# Changing a minibinder against a bacterial UPF0175 family protein

The binder covered a surface of the bacterial UPF0175 family protein made of two helical stretches and the loop between them. The helices offered leucine, isoleucine and tryptophan side chains bordered by arginines, while the loop presented phenylalanine, leucine and accessible backbone.

Target sequence: MPTVTLELEKELADLLRPAQGRLEDVLKEYLVLELYRRRKISSGKAAEILGMERLEFIRYASRMGIPFLDMDEEEWAEEVRNIRRLG

Starting minibinder, 94 residues: MKKRSKAAEELLEKMEEAKKNGGLTEDELYDAFEKASDEEVLELGEDGDERLLLKKLAFFAIAFDYPSVAERIFRLFPDDEDIRAIKEYYEARQ

This is the structural model for those sequences.
């Protein structure tokens, strides 16, 4: 798998930089949350990438305003497929 | 059947609200669910769109530690393939 390197302008990096921890972790979290919001990945995949338990991620995303119940049939099928694969 | 009881209408309304809000209505949704009879929930689940909401609710209820809601849905729709998968996932984590 090829990696991608991104250079950020100073102003954007400064706005994103956390008081503690790594900028890369903040970016990864934001990207994973947005991919999940757009239904590009399942809750299970998002949790795996962030190193969280799946049910913990669902609660976290819900608190961040990403509704679980709004999935359409196709998005739901992907969630169920992921449940079956991990079960 | 086009006409629903007040309890079934309230449950549907709360499920639709939960689709728009990221989980701020969990207690109200689950209270409405408890007021609906088994027959009312079964009739709601005859519609494909509403059945989809019930499936999602079962998994959401597990995530938010409302097992009684999930277990009721497991009991009412034992032949639904998705609900069976959710039940198996839940039982494996017991």
């Amino acid at each position: 798998m090829p990696t991608v390197t991104l250079e950020l302008e100073k102003e954007l990096a400064d706005l994103l930089r956390p008081a503690q921890g790594r900028l890369e972790d903040v970016l990864k979290e934001y990207l994973v949350l947005e991919l999940y919001r757009r239904r590009k990945i399942s809750s299970g995949k998002a949790a795996e990438i962030l190193g969280m338990e799946r049910l913990e991620f669902i609660r976290y995303a819900s608190r961040m305003g990403i509704p679980f119940l709004d999935m359409d049939e196709e998005e739901w099928a992907e969630e169920v497929r992921n449940i079956r694969r991990l079960g | 059947m086009k006409k629903r009881s007040k309890a079934a209408e309230e449950l549907l309304e709360k499920m639709e609200e939960a689709k728009k809000n990221g989980g701020l209505t969990e207690d109200e949704l689950y209270d409405a669910f408890e007021k609906a009879s088994d027959e009312e929930v079964l009739e709601l689940g005859e519609d494909g769109d509403e059945r989809l909401l019930l499936k999602k609710l079962a998994f959401f209820a597990i995530a938010f530690d409302y097992p009684s809601v999930a277990e009721r849905i497991f009991r009412l729709f034992p032949d639904d393939e998705d609900i069976r998968a959710i039940k198996e996932y839940y039982e494996a984590r017991q």

All structures and binding outcomes here came from prediction, and none was measured. Each mutant was built on and compared with the reference, the best design up to that point.

## 1. D82Y

D82Y was expected to weaken the complex greatly. In binder helix 6, Asp82 had hydrogen-bonded to target Trp76, rested on Val80 and formed a salt bridge with Arg84. The mutant had no reliable placement, perhaps because tyrosine was too bulky here.

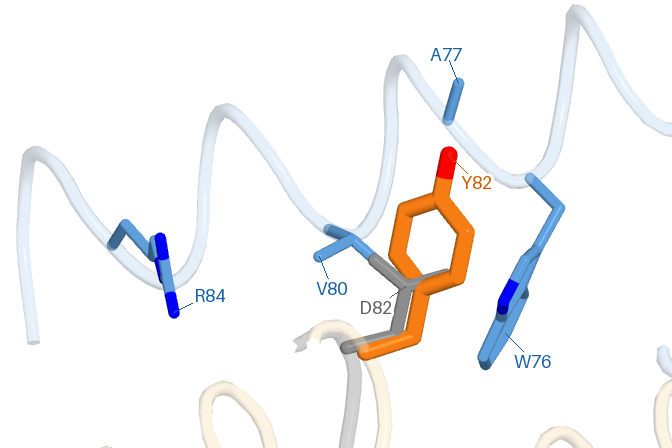
D82Y beside target Trp76, Val80 and Arg84, with the old side chain gray, the new one orange and target residues blue. Dashes in these pictures mark polar contacts in a single prediction; only those that persist from model to model count as bonds in the text.

## 2. F59Y and D82A

F59Y with D82A was predicted to make the binder less potent. Tyr59, in helix 4, kept Phe59's hydrophobic contacts but lost target Arg54, while Ala82 gave up aspartate's polar bonds and only grazed target Trp76 and Val80. Either change could have been responsible.

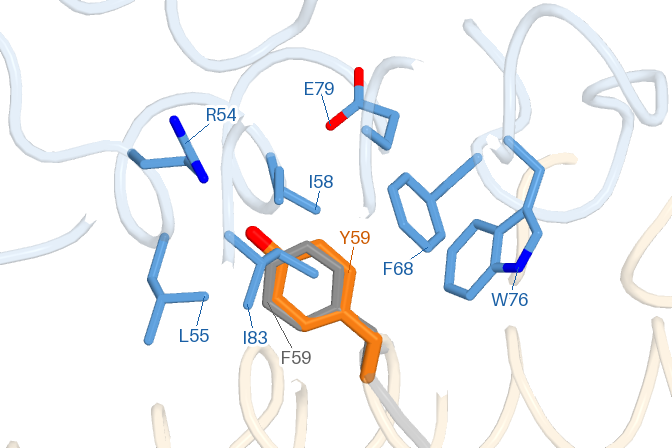
F59Y among target Arg54, Leu55, Ile58, Phe68, Trp76 and Ile83.

## 3. K56Q

K56Q was expected to weaken binding. From helix 4, Lys56 had hydrogen-bonded to the backbone of target Leu69 and Met71; Gln56 kept only the bond to Met71. Salt bridges to target Arg84 and Glu53 also disappeared. A shorter, neutral side chain probably held the loop less well.

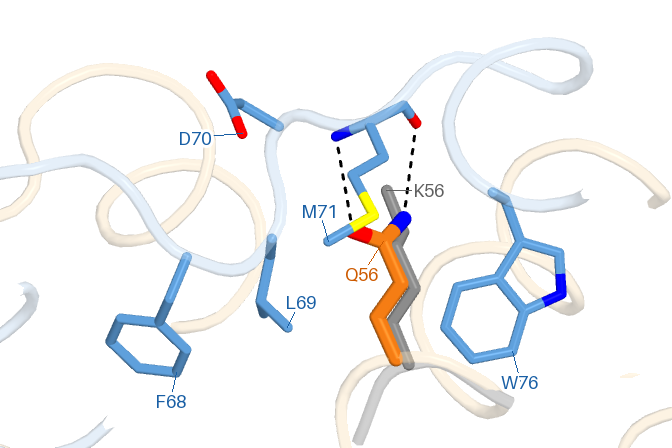
K56Q near target Leu69, Met71 and Trp76.

## 4. K56L

For K56L, predicted binding went sharply downward, and no dependable complex emerged. Leucine could mimic lysine's hydrocarbon stem but could not hydrogen-bond to the target backbone. Together with the glutamine result, this suggested that the charged tip mattered.

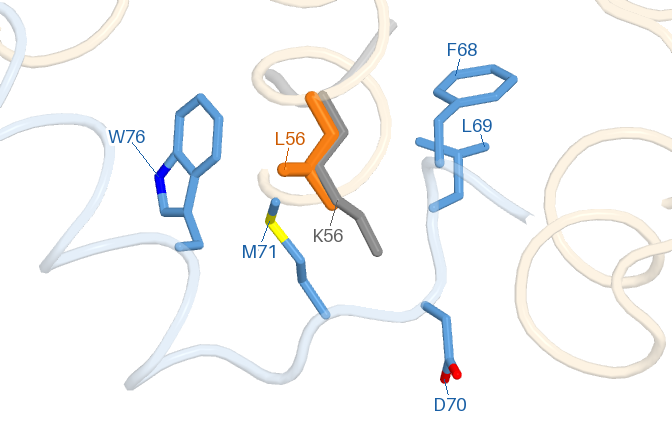
K56L near target Leu69, Met71 and Trp76.

## 5. K19F and A63W

In this binder, K19F with A63W greatly reduced predicted binding. Lys19, in helix 1, had lain against target Leu69 and Asp70, and Ala63, in helix 4, against target Leu55 and Ile58. The mutant's position was uncertain. Tryptophan may have crowded alanine's space, but the effects could not be separated.

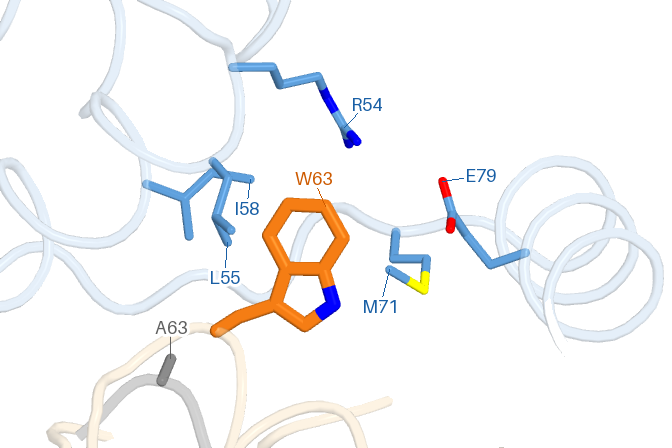
A63W near target Arg54, Leu55 and Ile58.

## 6. K19L

K19L amounted to a major downgrade in predicted binding, again without a trustworthy pose. Lysine could lay its stem on target Leu69 while keeping a positive charge near Asp70. Neither leucine nor phenylalanine offered that combination, a plausible reason for the loss.

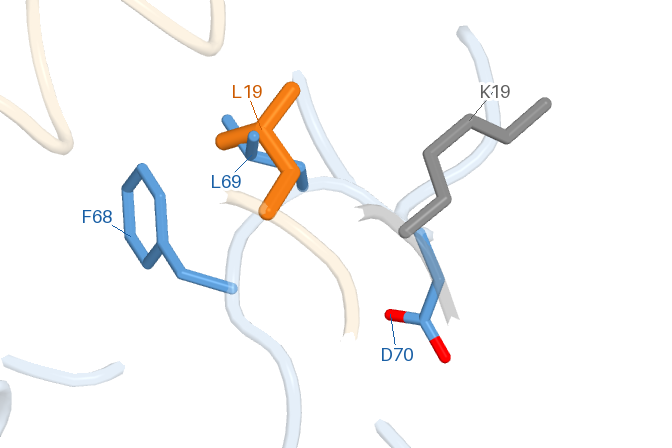
K19L near target Phe68, Leu69 and Asp70, with the mutant laid onto the earlier design's pose.

## 7. G22P

G22P was expected to strengthen the complex. In helix 2, Gly22's backbone had hydrogen-bonded to target Ser62. Pro22 instead rested on target Gly65, and binder Glu26 took over bonding to Ser62. Proline may have stiffened this segment while adding nonpolar surface, although contacts also shifted elsewhere. G22P entered the reference.

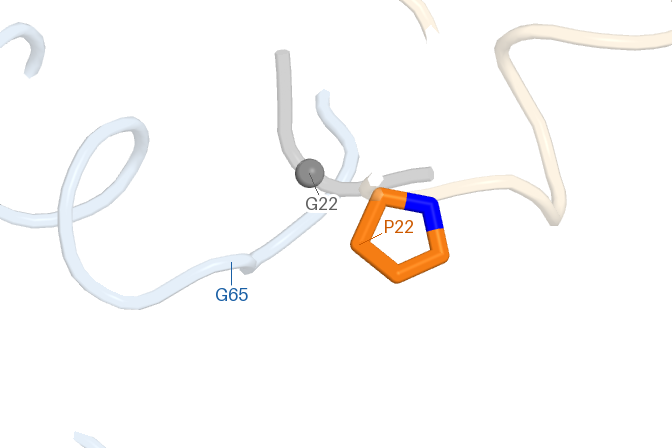
G22P beside target Gly65, with the old binder laid onto the new pose.

## 8. L53I

L53I was predicted to leave the binder far less potent. Both leucine and isoleucine at this helix 4 position only brushed target Leu69, so direct contacts explained little. Binder Lys19 lost target Leu69 and Asp70, hinting that isoleucine's branching near the backbone disturbed the binder's own packing.

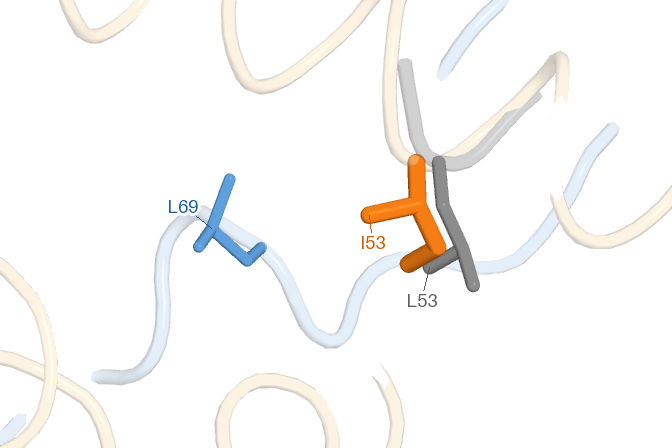
L53I beside target Leu69.

## 9. P22M and A63E

P22M with A63E was expected to weaken binding severely, and the mutant could not be placed reliably. Methionine replaced the rigid ring that had met target Gly65, while glutamate brought bulk and charge to alanine's site against target Leu55 and Ile58. Either might have been costly.

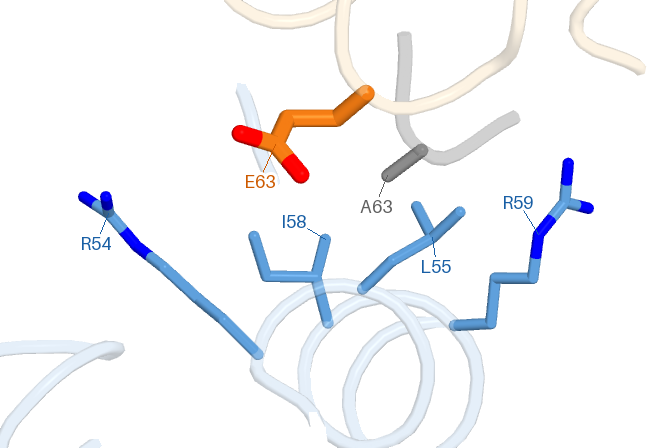
A63E near target Arg54, Leu55, Ile58 and Arg59.

## 10. A63L and Y89F

With A63L and Y89F, predicted binding fell steeply, leaving no credible pose. Tyr89, in helix 6, had lain against target Arg54, Leu55, Ile83 and Gly87, and phenylalanine lacked its hydroxyl. Leucine, like tryptophan and glutamate, enlarged position 63. Crowding could explain all those results, but position 63 was never changed alone.

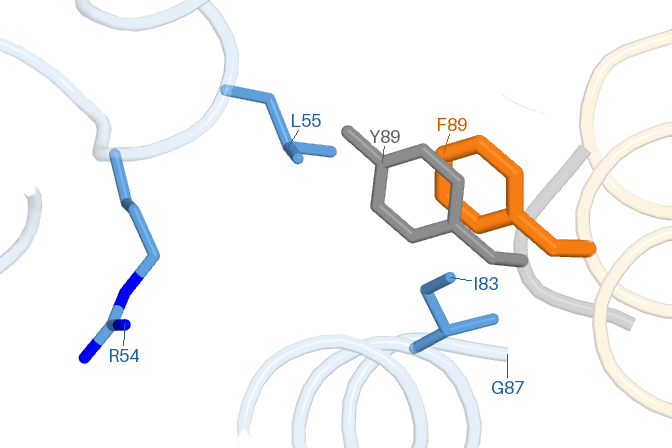
Y89F among target Arg54, Leu55, Ile83 and Gly87.

## 11. L29A and L57Q

In the model, L29A with L57Q strongly reduced binding. Leu29, in helix 2, had touched target Phe68 and Leu69, whereas alanine made no lasting contact. In helix 4, Leu57 had packed against target Leu69, which glutamine merely skimmed. Both changes thinned the hydrophobic cover over the loop.

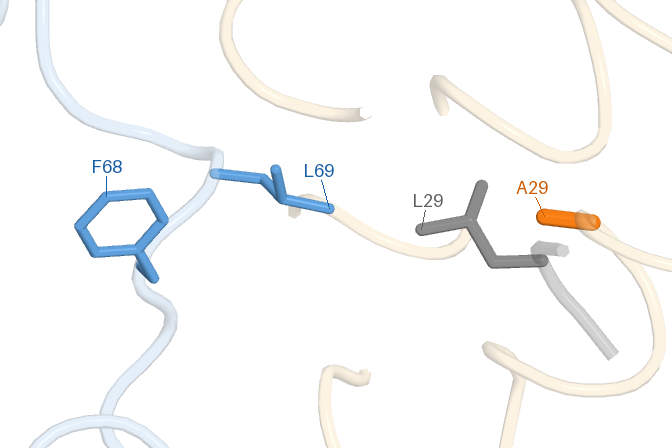
L29A near target Phe68 and Leu69.

## 12. L57Q

L57Q alone also represented a large downgrade in predicted binding, so the previous loss did not require L29A. Gln57 still reached target Leu69, but a polar amide probably suited that neighbor, or the binder's own core, less well than leucine.

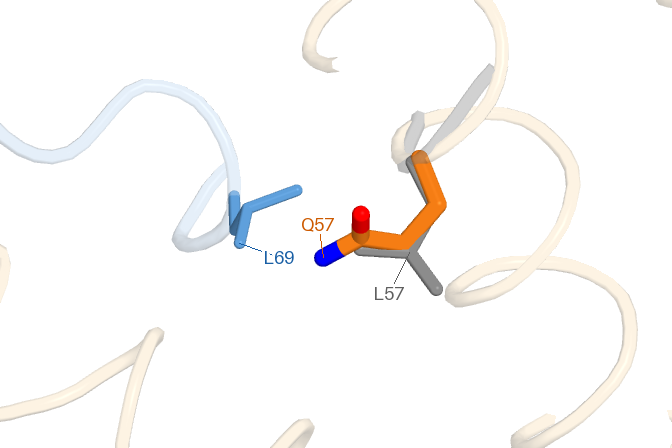
L57Q beside target Leu69.

## 13. F59L

F59L was expected to strengthen the complex. Leu59 kept phenylalanine's contacts with target Ile58, Trp76 and Ile83 and regained Phe68, lost with G22P. Binder Pro22 also reached target Pro67. A smaller, more flexible side chain may have fitted this hydrophobic cluster better. F59L was carried forward.

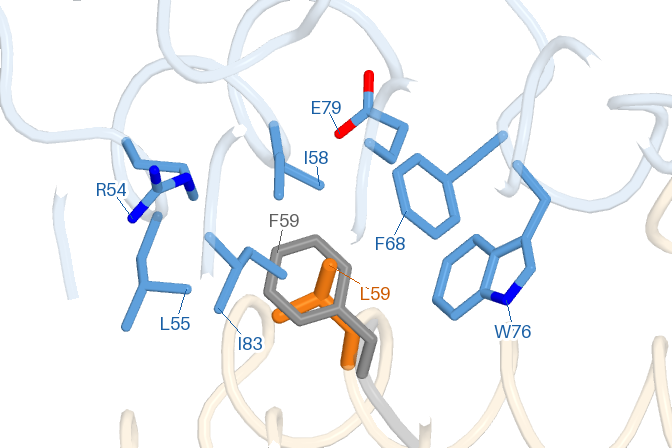
F59L among target Ile58, Phe68, Trp76 and Ile83.

## 14. K55Q and A85V

K55Q with A85V was predicted to make the binder more potent. In helix 4, Gln55 added a hydrogen bond to lysine's packing on target Trp76. In helix 6, Val85 extended alanine's contact with target Arg84 to Val80 and Ile83. The gain came even though binder Glu81 and Asp82 lost their polar bonds to the target. Both changes joined the reference.

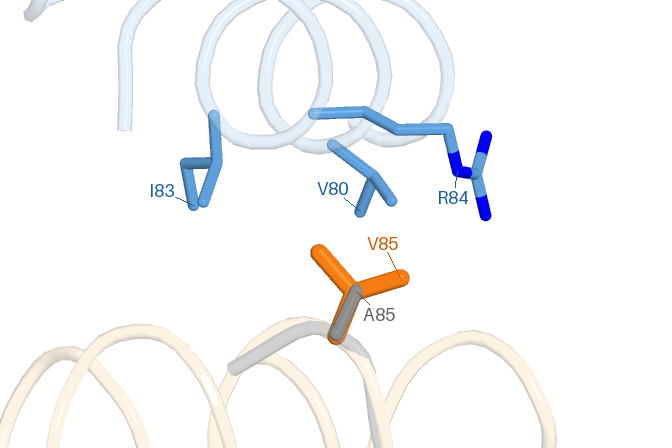
A85V against target Val80, Ile83 and Arg84.

## 15. F60E

F60E was expected to leave binding about as it was. In helix 4, Glu60 kept phenylalanine's contact with target Phe68 and added Leu69, while binder Leu59 lost target Ile83. An aromatic ring seemed unnecessary here, but the reference retained Phe60.

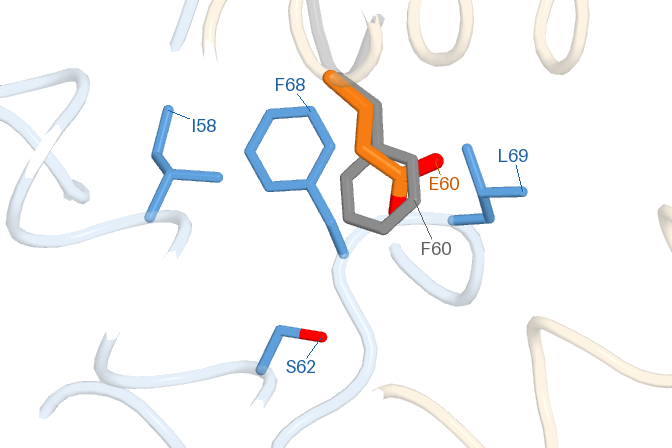
F60E near target Phe68 and Leu69.

## 16. Q55K

For the reversion Q55K, predicted binding moved in neither direction appreciably. Lys55 still packed against target Trp76, and binder Asp82 resumed hydrogen bonding to it in glutamine's place. This pointed to A85V as the main source of the pair's gain. Gln55 stayed in the reference.

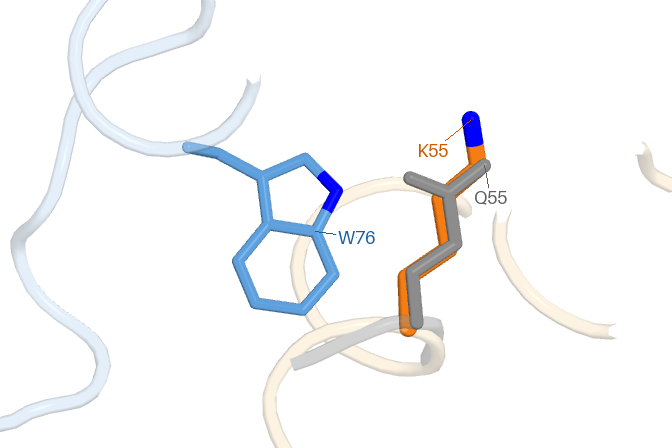
Q55K beside target Trp76.

## What the target favored

The best design was mutant 14, carrying G22P, K55Q, F59L and A85V. It was predicted to bind far better than the start, with a confidently modelled interface.

Final sequence: MKKRSKAAEELLEKMEEAKKNPGLTEDELYDAFEKASDEEVLELGEDGDERLLLQKLALFAIAFDYPSVAERIFRLFPDDEDIRVIKEYYEARQ

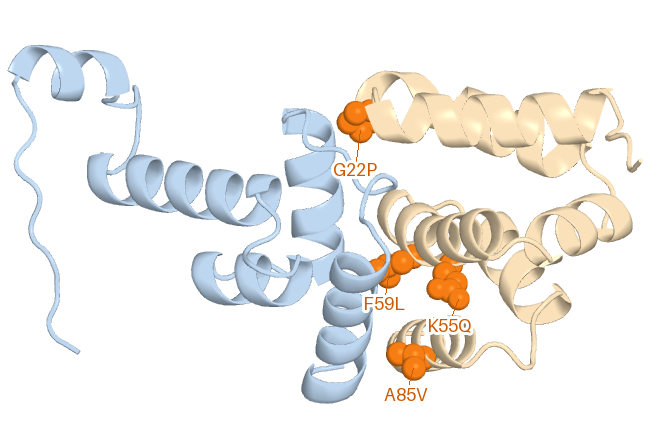
The final complex, with the target pale blue, the binder pale orange and side chains that differ from the start as orange spheres.

The predictions favored moderately sized hydrophobic side chains against the target's helices: binder Leu59 among target Ile58, Phe68, Trp76 and Ile83, and binder Val85 against target Val80, Ile83 and Arg84. Binder Ala63 and Tyr89 covered target Leu55, with Tyr89 also hydrogen-bonding to Arg54, although their importance was probed only in paired changes.

Along the target's loop, the predictions favored binder Lys56 for backbone hydrogen bonds, Lys19 beside target Leu69 and Asp70, Leu57 against Leu69, and Pro22 over Gly65 and Pro67. Binder position 55 accepted lysine or glutamine, and position 60 phenylalanine or glutamate.

They argued against removing the charge at binder positions 19 or 56, making 57 polar, placing isoleucine at 53 or tyrosine at 82 and, more tentatively, enlarging Ala63.